# Redesigning a minibinder for oxytocin-neurophysin 1

The target is human oxytocin-neurophysin 1.

Target sequence: AAPDLDVRKCLPCGPGGKGRCFGPNICCAEELGCFVGTAEALRCQEENYLPSPCQSGQKACGSGGRCAVLGLCCSPDGCHADPACDAEATFSQR

Starting binder: DVIKKFKALLKLYDEVIDKIKDPEAKRLHRKRRRIEENMMRNFERAVREGYNLELYRKFRDKMLAILREFIEEAMEEVKEEAKQ

In silico complex, binder last:
């Protein structure tokens, strides 16, 4: 694998730890979708107390967002549909 | 309510997906449809369990808009295929 040492991935979250945080109230897992403002995302609030920045997802999208699941771009402010996350971003998230 | 509207849109999405001829596009939209159904179930549980209604309202219209955008994209695929 190529060197990729810059930014840690955000905390795992959601059922079975299969999700990653995309914001303080947002937990997304590829096959399950995004949990916005539910118990699955509570751990994501811990990122507010960690000293280093983190990134989840493989592709940047929108204004300050990352592709979270197929067709969805998520930032700490929420999620929106984004065709940038359909083709290559979908496959790269695996 | 929002859940009833989500369910109606998912049914519409199924009908549009069935019209797509390109197998890769159809598979993409079926995967999106499955993810949207999972998200609907997540919101159903959040409503039943009484999670923060104010936070839920903030994202409610965005969640419906996301599903509408996916359906519109699928409709455009069908339209483009009809031009071929």
């Amino acid at each position: 694998a190529a060197p990729d040492l810059d930014v840690r991935k955000c905390l795992p979250c959601g059922p079975g730890g299969k999700g990653r945080c995309f914001g303080p109230n947002i937990c997304c897992a590829e096959e399950l979708g995004c949990f916005v403002g539910t118990a699955e995302a509570l751990r994501c609030q811990e990122e507010n107390y960690l000293p280093s920045p983190c990134q989840s997802g493989q592709k940047a999208c929108g204004s300050g967002g990352r592709c979270a699941v197929l067709g969805l771009c998520c930032s700490p402010d929420g999620c929106h549909a984004d065709p940038a996350c359909d083709a290559e971003a979908t496959f790269s998230q695996r | 309510d929002v859940i009833k509207k989500f369910k109606a849109l998912l049914k519409l999405y199924d009908e549009v997906i069935d019209k797509i001829k390109d197998p890769e596009a159809k598979r993409l939209h079926r995967k999106r449809r499955r993810i949207e159904e999972n998200m609907m179930r997540n919101f159903e549980r959040a409503v039943r369990e009484g999670y923060n209604l104010e936070l839920y309202r903030k994202f409610r219209d965005k969640m419906l808009a996301i599903l509408r955008e996916f359906i519109e994209e699928a409709m455009e695929e069908v339209k483009e295929e009809a031009k071929q």

Every structure and outcome here reflects a computed prediction of the interface, not a lab measurement.

## Round 1: Arg32→Lys/Phe59→Glu

On the binder's second helix, Arg32 touches target Leu70 and forms a salt bridge with target Asp86. On its third, Phe59 rests against target Val36, Asp77 and Gly78. Is Arg32→Lys/Phe59→Glu predicted to bind worse than the starting design?

No, far better, and it becomes the parent sequence for further changes. Lys32 keeps both of arginine's partners, while Glu59 keeps only target Val36. The contacts don't explain so large a gain, and neither change can claim it alone.

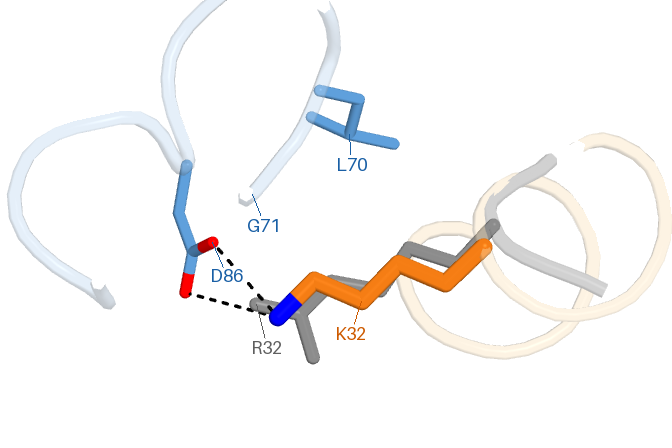
Arg32→Lys, with the old side chain gray, the new one orange, and target Leu70, Gly71 and Asp86 blue. Throughout, dashed lines are the polar contacts of just the one model drawn; the text goes by what most predictions agree on, which may be fewer bonds.

## Round 2: Lys31→Leu/Tyr51→His

The binder's Lys31 leans on target Leu70, and its loop residue Tyr51 covers target Gly37 and Thr38. Does Lys31→Leu/Tyr51→His make predicted binding tighter, looser or the same?

Looser, so the parent sequence stays. Leu31 still meets target Leu70, and His51 hydrogen-bonds to the backbone of target Gly37. Losing a positive charge near an acidic patch, or shrinking the loop's ring, may outweigh that bond.

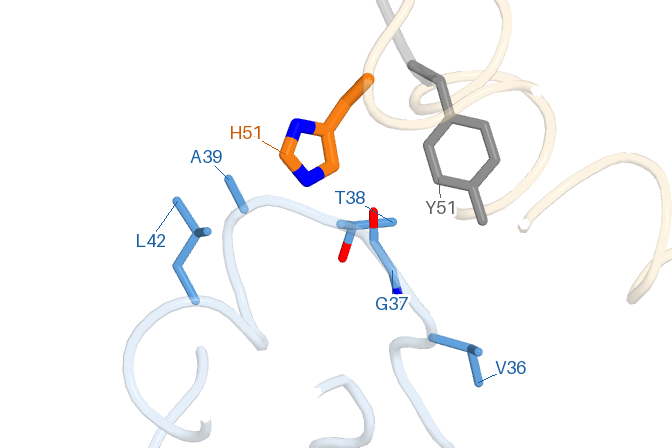
Tyr51→His beside target Gly37, Thr38 and Ala39.

## Round 3: Leu28→His/Phe43→Leu/Leu55→Arg

Binder Leu28 contacts target Leu70 and Asp86, binder Phe43 grazes target Val36, and binder Leu55 sits on target Gly37. Is Leu28→His/Phe43→Leu/Leu55→Arg expected to be worse at binding the target?

No, it is about equivalent, and is set aside. His28 additionally reaches target Ala89 and Phe91, but binder Asn38 loses its hydrogen bond to the target's backbone. Gains and losses may cancel.

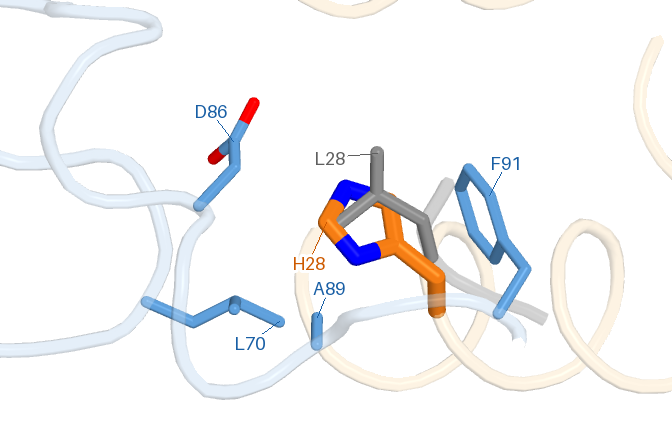
Leu28→His with target Leu70, Asp86, Ala89 and Phe91.

## Round 4: Lys32→Tyr/Tyr51→Gln/Phe70→Met

In the binder, Lys32 pairs with target Asp86, Tyr51 lies over target Gly37 and Thr38, and Phe70 meets target Gly71, Leu72 and Ala81. Does Lys32→Tyr/Tyr51→Gln/Phe70→Met affect binding?

It seems to: predicted binding weakens sharply, and the changes are dropped. The binder can no longer be placed reliably on the target. Removing a salt bridge and two aromatic contacts together may simply cost too much.

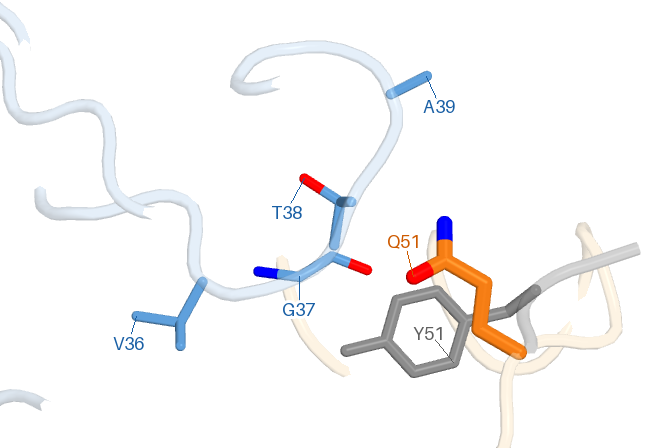
Tyr51→Gln near target Gly37, Thr38 and Ala39.

## Round 5: Tyr56→Ile/Glu59→Phe/Glu69→Ala

Along the binder's third helix, Tyr56 has no lasting partner, Glu59 touches target Val36, and Glu69 touches target Ala81. Suppose Tyr56→Ile/Glu59→Phe/Glu69→Ala is introduced: what happens?

Binding is predicted to improve, giving a new parent sequence. Phe59 rests on target Val36, while Ile56 and Ala69 only brush the surface. Shedding two negative charges beside nonpolar target residues plausibly helps, which hints that Lys32 drove the gain in round 1.

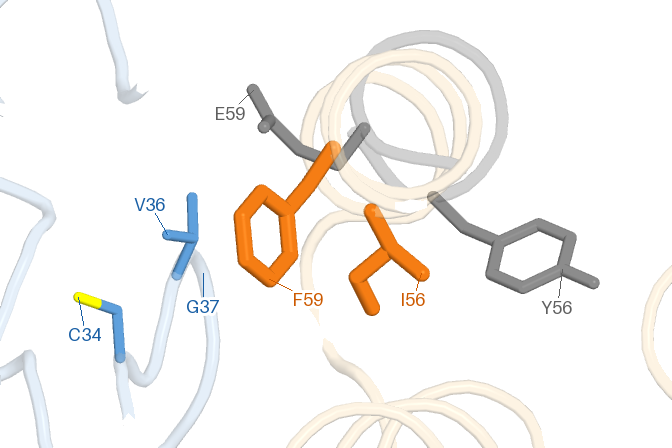
Glu59→Phe and Tyr56→Ile with target Cys34, Val36 and Gly37.

## Round 6: Lys32→Arg/Ile35→Tyr

Binder Lys32 engages target Leu70 and Asp86, while binder Ile35 skims target Glu30 through Gly33, Val69 and Leu70. Is Lys32→Arg/Ile35→Tyr predicted to bind worse than the parent sequence?

Yes, far worse, and it is discarded. No dependable arrangement of the complex emerges. Tyrosine may be too bulky for isoleucine's space, though the return to arginine could also contribute.

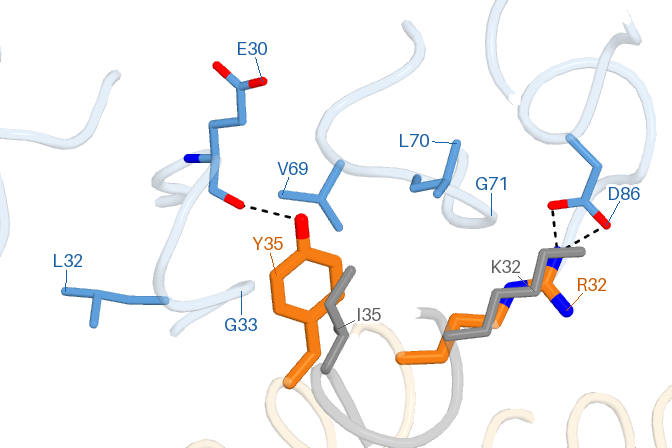
Ile35→Tyr and Lys32→Arg with target Gly33, Val69, Leu70 and Asp86.

## Round 7: Ile35→Leu/Phe43→Tyr

Binder Ile35 lightly touches that same patch, and binder Phe43 has no consistent contact. What is the predicted verdict on Ile35→Leu/Phe43→Tyr: tighter, looser or the same?

About the same, so the parent sequence stands. Leu35 settles against target Gly33, Val69 and Leu70, Tyr43 stays unengaged, and binder Arg45 loses its salt bridge to target Glu40. Position 35 appears to tolerate a similarly sized aliphatic residue.

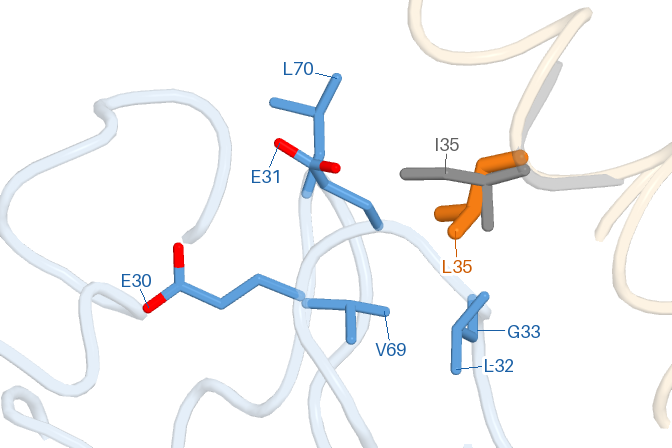
Ile35→Leu among target Gly33, Val69 and Leu70.

## Round 8: Asn42→Val/Phe59→Leu

The binder's Asn42 and Phe59 lie against a target strand, at Phe35 and Val36 respectively. Is Asn42→Val/Phe59→Leu modelled as worse at binding the target?

No, it is slightly better, and is carried forward. Both new side chains keep those partners, and binder Tyr51 gains a hydrogen bond to the backbone of target Ala39. Valine may suit the neighboring aromatic ring, but the small gain could come from either change.

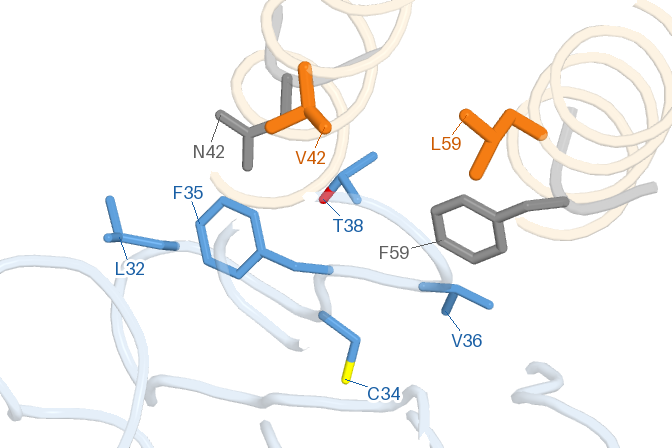
Phe59→Leu and Asn42→Val beside target Phe35 and Val36.

## Round 9: Lys31→Arg/Val42→Asn/Lys62→Asp

In the binder, Lys31 touches target Leu70, Val42 touches target Phe35, and Lys62 hydrogen-bonds to the backbone of target Cys79. Does Lys31→Arg/Val42→Asn/Lys62→Asp alter predicted binding?

It doesn't appear to, and the parent sequence remains. Arg31 forms salt bridges with target Glu31 and Glu88, Asn42 bonds to the backbone of target Cys34, and Asp62 keeps lysine's partner. These added polar contacts may only repay the cost of displacing water.

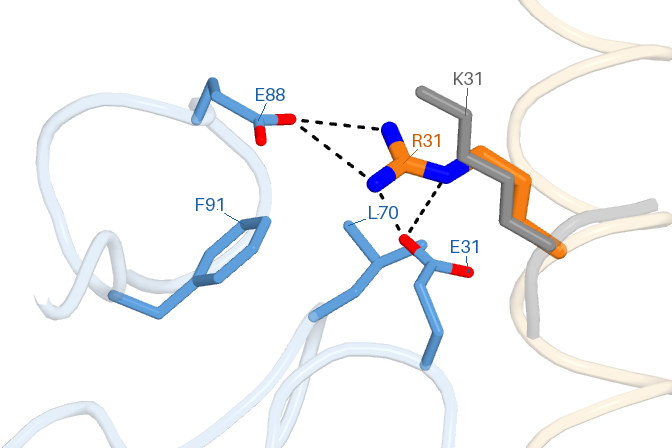
Lys31→Arg with target Glu31, Leu70 and Glu88.

## Round 10: Lys31→Arg/Leu59→Phe/Lys62→Asp

The two binder lysines again start on target Leu70 and Cys79, and binder Leu59 touches only target Val36. What would Lys31→Arg/Leu59→Phe/Lys62→Asp do?

Predicted binding improves, and all three changes are kept. Arg31 pairs with target Glu31, Asp62 holds the backbone of target Cys79, and Phe59 spreads across target Phe35, Val36 and Thr38. Round 9 shares both charged replacements, so the difference likely lies in the broader ring at 59, perhaps helped by retaining Val42.

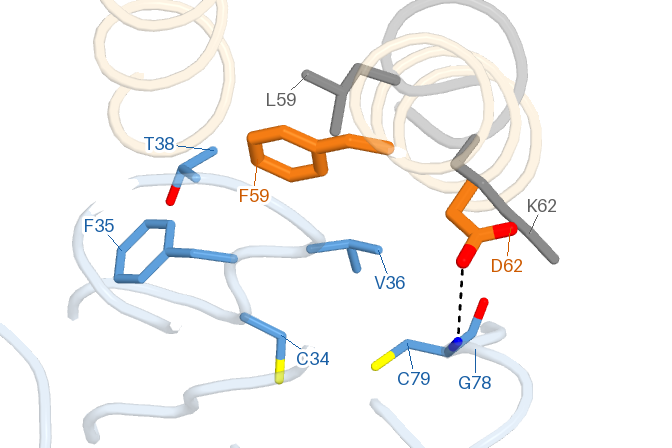
Leu59→Phe and Lys62→Asp with target Phe35, Val36, Thr38 and Cys79.

## Round 11: Ala25→Ser/Ile35→Tyr/Ile66→Thr

Binder Ala25 has no regular partner, Ile35 meets target Glu31, and binder Ile66 nestles against target Leu72, Cys79, His80 and Ala81. Is Ala25→Ser/Ile35→Tyr/Ile66→Thr expected to bind worse than the parent sequence?

Yes, much worse, and it is rejected. Tyr35 finds a hydrogen bond to the backbone of target Glu30, but Thr66 retains only target Leu72. Lost hydrophobic packing is a likely cause, and crowding may be another, since both Tyr35 variants fare badly.

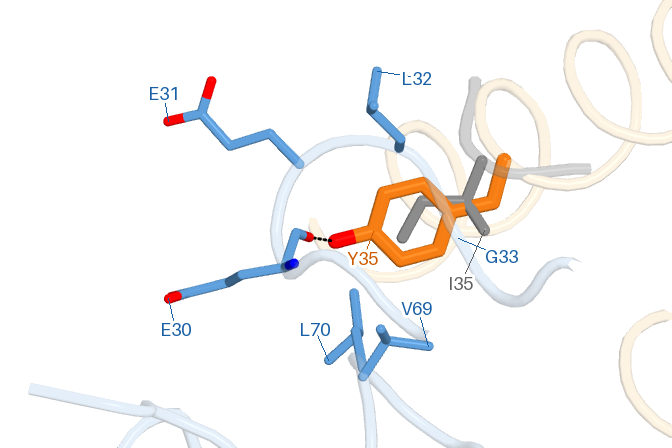
Ile35→Tyr beside target Glu30, Glu31, Val69 and Leu70.

## Round 12: Leu55→Gly/Phe59→Gln/Glu77→Gln

Binder Leu55 covers target Asn25 and Gly37, binder Phe59 spans target Phe35, Val36 and Thr38, and binder Glu77 is unengaged. Is modelled binding tighter, looser or the same with Leu55→Gly/Phe59→Gln/Glu77→Gln?

Looser, so nothing is kept. Gly55 hardly reaches the target, and Gln59 trades some packing for a hydrogen bond to the backbone of target Val36. Less nonpolar surface is probably buried, and glycine may also destabilize the helix.

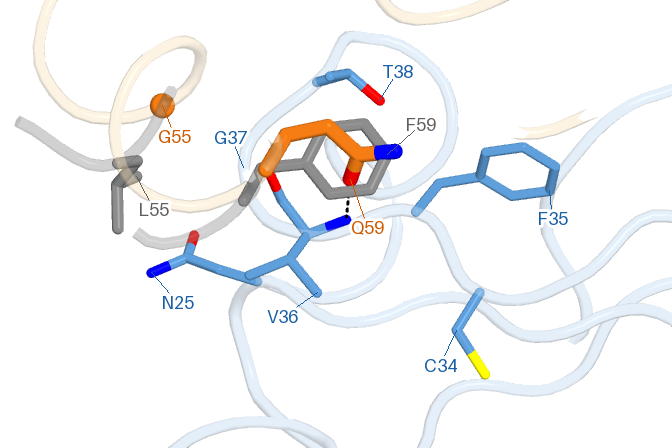
Phe59→Gln and Leu55→Gly with target Asn25, Val36, Gly37 and Thr38.

## Round 13: Val42→Asn/Ile56→Leu/Glu77→Gln

Binder Val42 touches target Phe35 and shares target Thr38 with binder Ile56, while Glu77 remains free. Is Val42→Asn/Ile56→Leu/Glu77→Gln predicted to be worse at binding the target?

No, it is comparable, and the parent sequence holds. Asn42 hydrogen-bonds to the backbone of target Leu32 and Cys34, but Leu56 only grazes target Thr38 and binder Arg31 loses its salt bridge. It looks like an even trade.

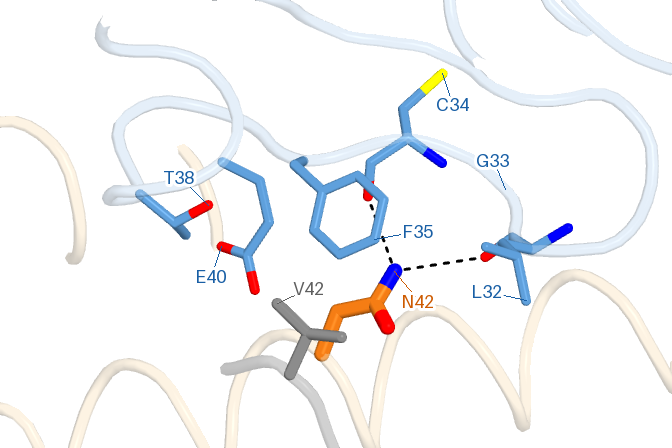
Val42→Asn beside target Leu32, Cys34 and Phe35.

## Round 14: Glu36→Ala/Val42→Asn/Met63→Leu

Binder Val42 rests on target Phe35 and Thr38, whereas the binder's Glu36 and Met63 make no persistent target contact. Does Glu36→Ala/Val42→Asn/Met63→Leu affect binding?

It seems to: predicted binding improves, and this becomes the parent sequence. Asn42 makes the same backbone bonds as in round 13, where there is no net gain. Ala36 and Leu63 stay off the target, so contacts don't explain the difference. They may help the binder's helices form or pack together.

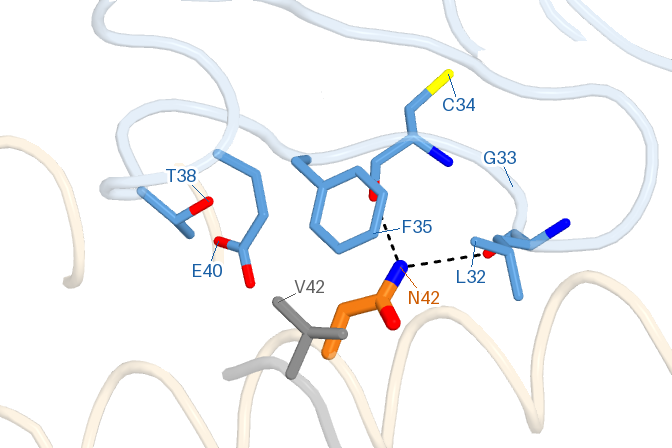
Val42→Asn with target Leu32, Cys34, Phe35 and Thr38.

## Round 15: Met39→Val/Tyr51→Trp/Ile66→Trp

Binder Met39 reaches target Gly33, Cys34 and Leu72. Binder Tyr51 covers target Gly37 through Ala39, and binder Ile66 meets target Leu72, Cys79 and His80. Suppose Met39→Val/Tyr51→Trp/Ile66→Trp is introduced: what follows?

Predicted binding weakens greatly, and the variant is dropped. Val39 reaches only target Gly33. Both tryptophans find contacts, but the binder's Asn42 and Lys58 lose hydrogen bonding to the target's backbone. Shortening position 39 may leave a gap, while the larger rings may shift the helices.

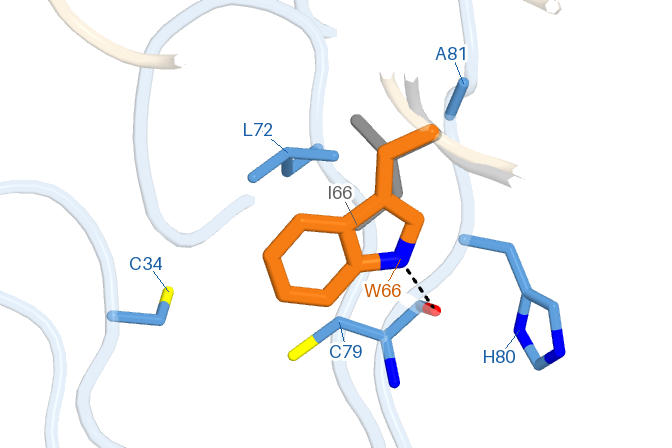
Ile66→Trp against target Leu72, Cys79 and His80.

## Round 16: Lys5→Glu/Leu53→Glu/Val78→Ile

The binder's Lys5, on the first helix, and Leu53 and Val78, on the third, have no stable target partners. Is Lys5→Glu/Leu53→Glu/Val78→Ile expected to bind worse than the parent sequence?

No, they're comparable, and the parent sequence stays. The replacements don't engage the target either, which probably explains why even a charge reversal matters little.

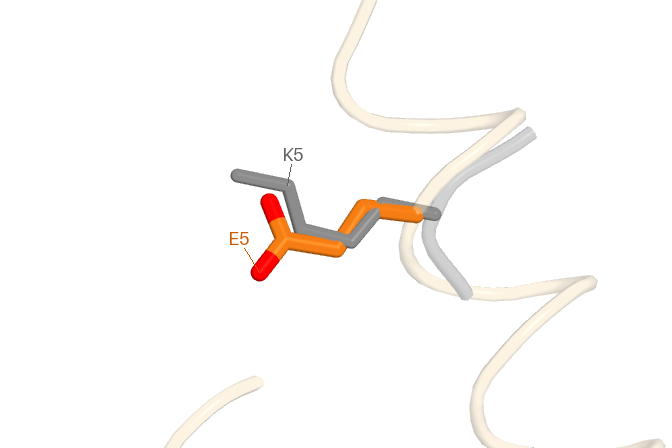
Lys5→Glu, with no target residue near enough to show.

## Round 17: Met39→Gln/Phe59→Val/Glu73→Met

Binder Met39 contacts target Gly33, Cys34 and Leu72, and binder Phe59 covers target Phe35, Val36 and Thr38. Binder Glu73 sits near the similarly charged target Asp86. Does Met39→Gln/Phe59→Val/Glu73→Met leave predicted binding tighter, looser or the same?

Looser, so it is set aside. Met73 removes the repulsion and touches target Pro83, and Gln39 adds a bond to the backbone of target Cys34, but Val59 keeps only target Val36. Reduced coverage there, or burying a polar group at 39, may outweigh the gains.

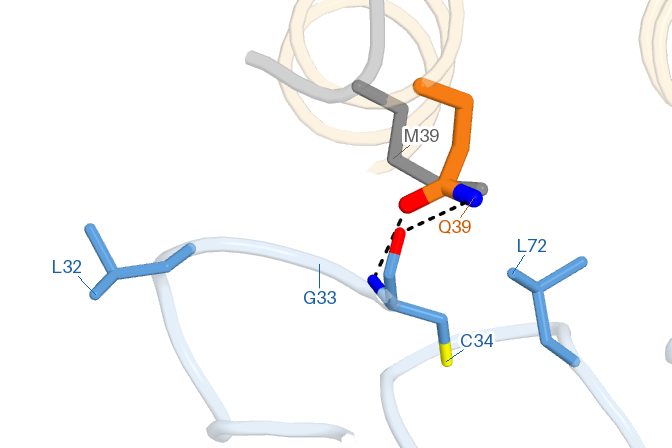
Met39→Gln among target Gly33, Cys34 and Leu72.

## Round 18: Asn38→Tyr/Arg45→Asn

Binder Asn38 bonds to the backbone of target Glu31 and touches target Leu32, while binder Arg45 pairs with target Glu40. Is Asn38→Tyr/Arg45→Asn modelled as worse at binding the target?

No, it is about equivalent, and is not adopted. Tyr38 lies against target Glu31 and Leu32, and Asn45 has no lasting partner. The lost polar links seem dispensable, unless the ring compensates for them.

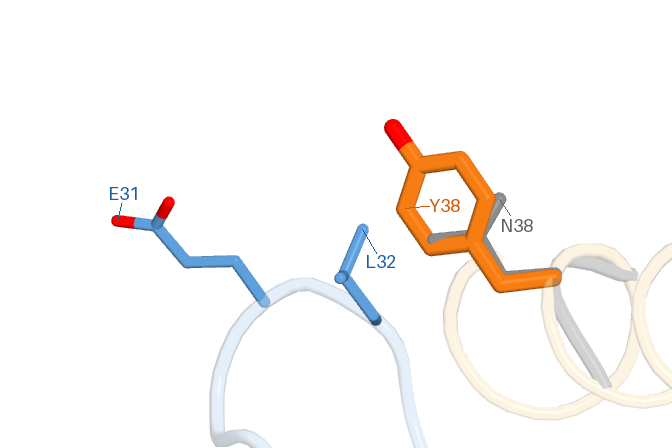
Asn38→Tyr beside target Glu31 and Leu32.

## Round 19: Asn42→Met/Leu55→Thr

Binder Asn42 bonds to the backbone of target Leu32 and Cys34 and touches target Phe35, while binder Leu55 covers target Asn25 and Gly37. Does Asn42→Met/Leu55→Thr affect predicted binding?

It doesn't appear to, so the parent sequence is retained. Met42 lies along target Leu32, Gly33 and Phe35, and Thr55 keeps target Gly37. Nonpolar packing may substitute for hydrogen bonds at position 42.

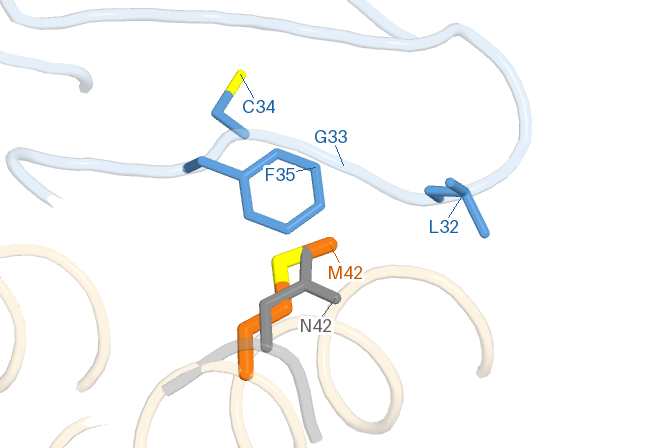
Asn42→Met along target Leu32, Gly33, Cys34 and Phe35.

## What this target wants from a binder

The best design comes from round 14 and is predicted to bind far better than the start, with a confidently modelled interface. Its net changes are Lys31→Arg/Arg32→Lys/Glu36→Ala/Tyr56→Ile/Lys62→Asp/Met63→Leu/Glu69→Ala.

Final binder: DVIKKFKALLKLYDEVIDKIKDPEAKRLHRRKRRIAENMMRNFERAVREGYNLELIRKFRDDLLAILRAFIEEAMEEVKEEAKQ

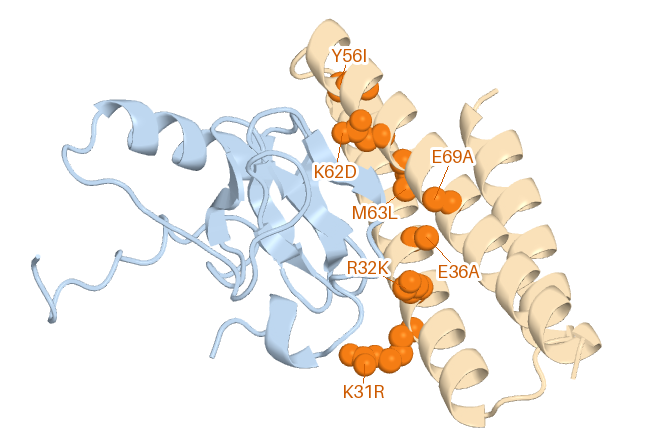
The final complex, with the target pale blue, the binder pale orange, and side chains that differ from the start as orange spheres.

The predictions favor a hydrophobic face on the binder's second and third helices. A long, flexible Met39, a branched Ile66 and an aromatic Phe70 gather around target Leu72. Binder Phe59 covers target Phe35, Val36 and Thr38, although leucine also serves, and the binder's Tyr51 and Leu55 cover the loop around target Gly37.

Beside that face, they favor positive side chains, with binder Lys32 pairing with target Asp86 and binder Arg31 near target Glu31 and Glu88. The binder's Asn38, Asn42, Lys58 and Asp62 hydrogen-bond to the target's backbone, though 38 also accepts tyrosine and 42 accepts valine or methionine.

The predictions disfavor variants with tyrosine in place of an aliphatic residue at binder position 35, threonine or tryptophan at 66, a short or polar residue at 39, glycine at 55, or replacements for Lys32 or Tyr51. Each of these arrives with other changes, so individual blame remains an inference. Overall, they favor preserving well-fitted nonpolar packing over trading it for an extra hydrogen bond.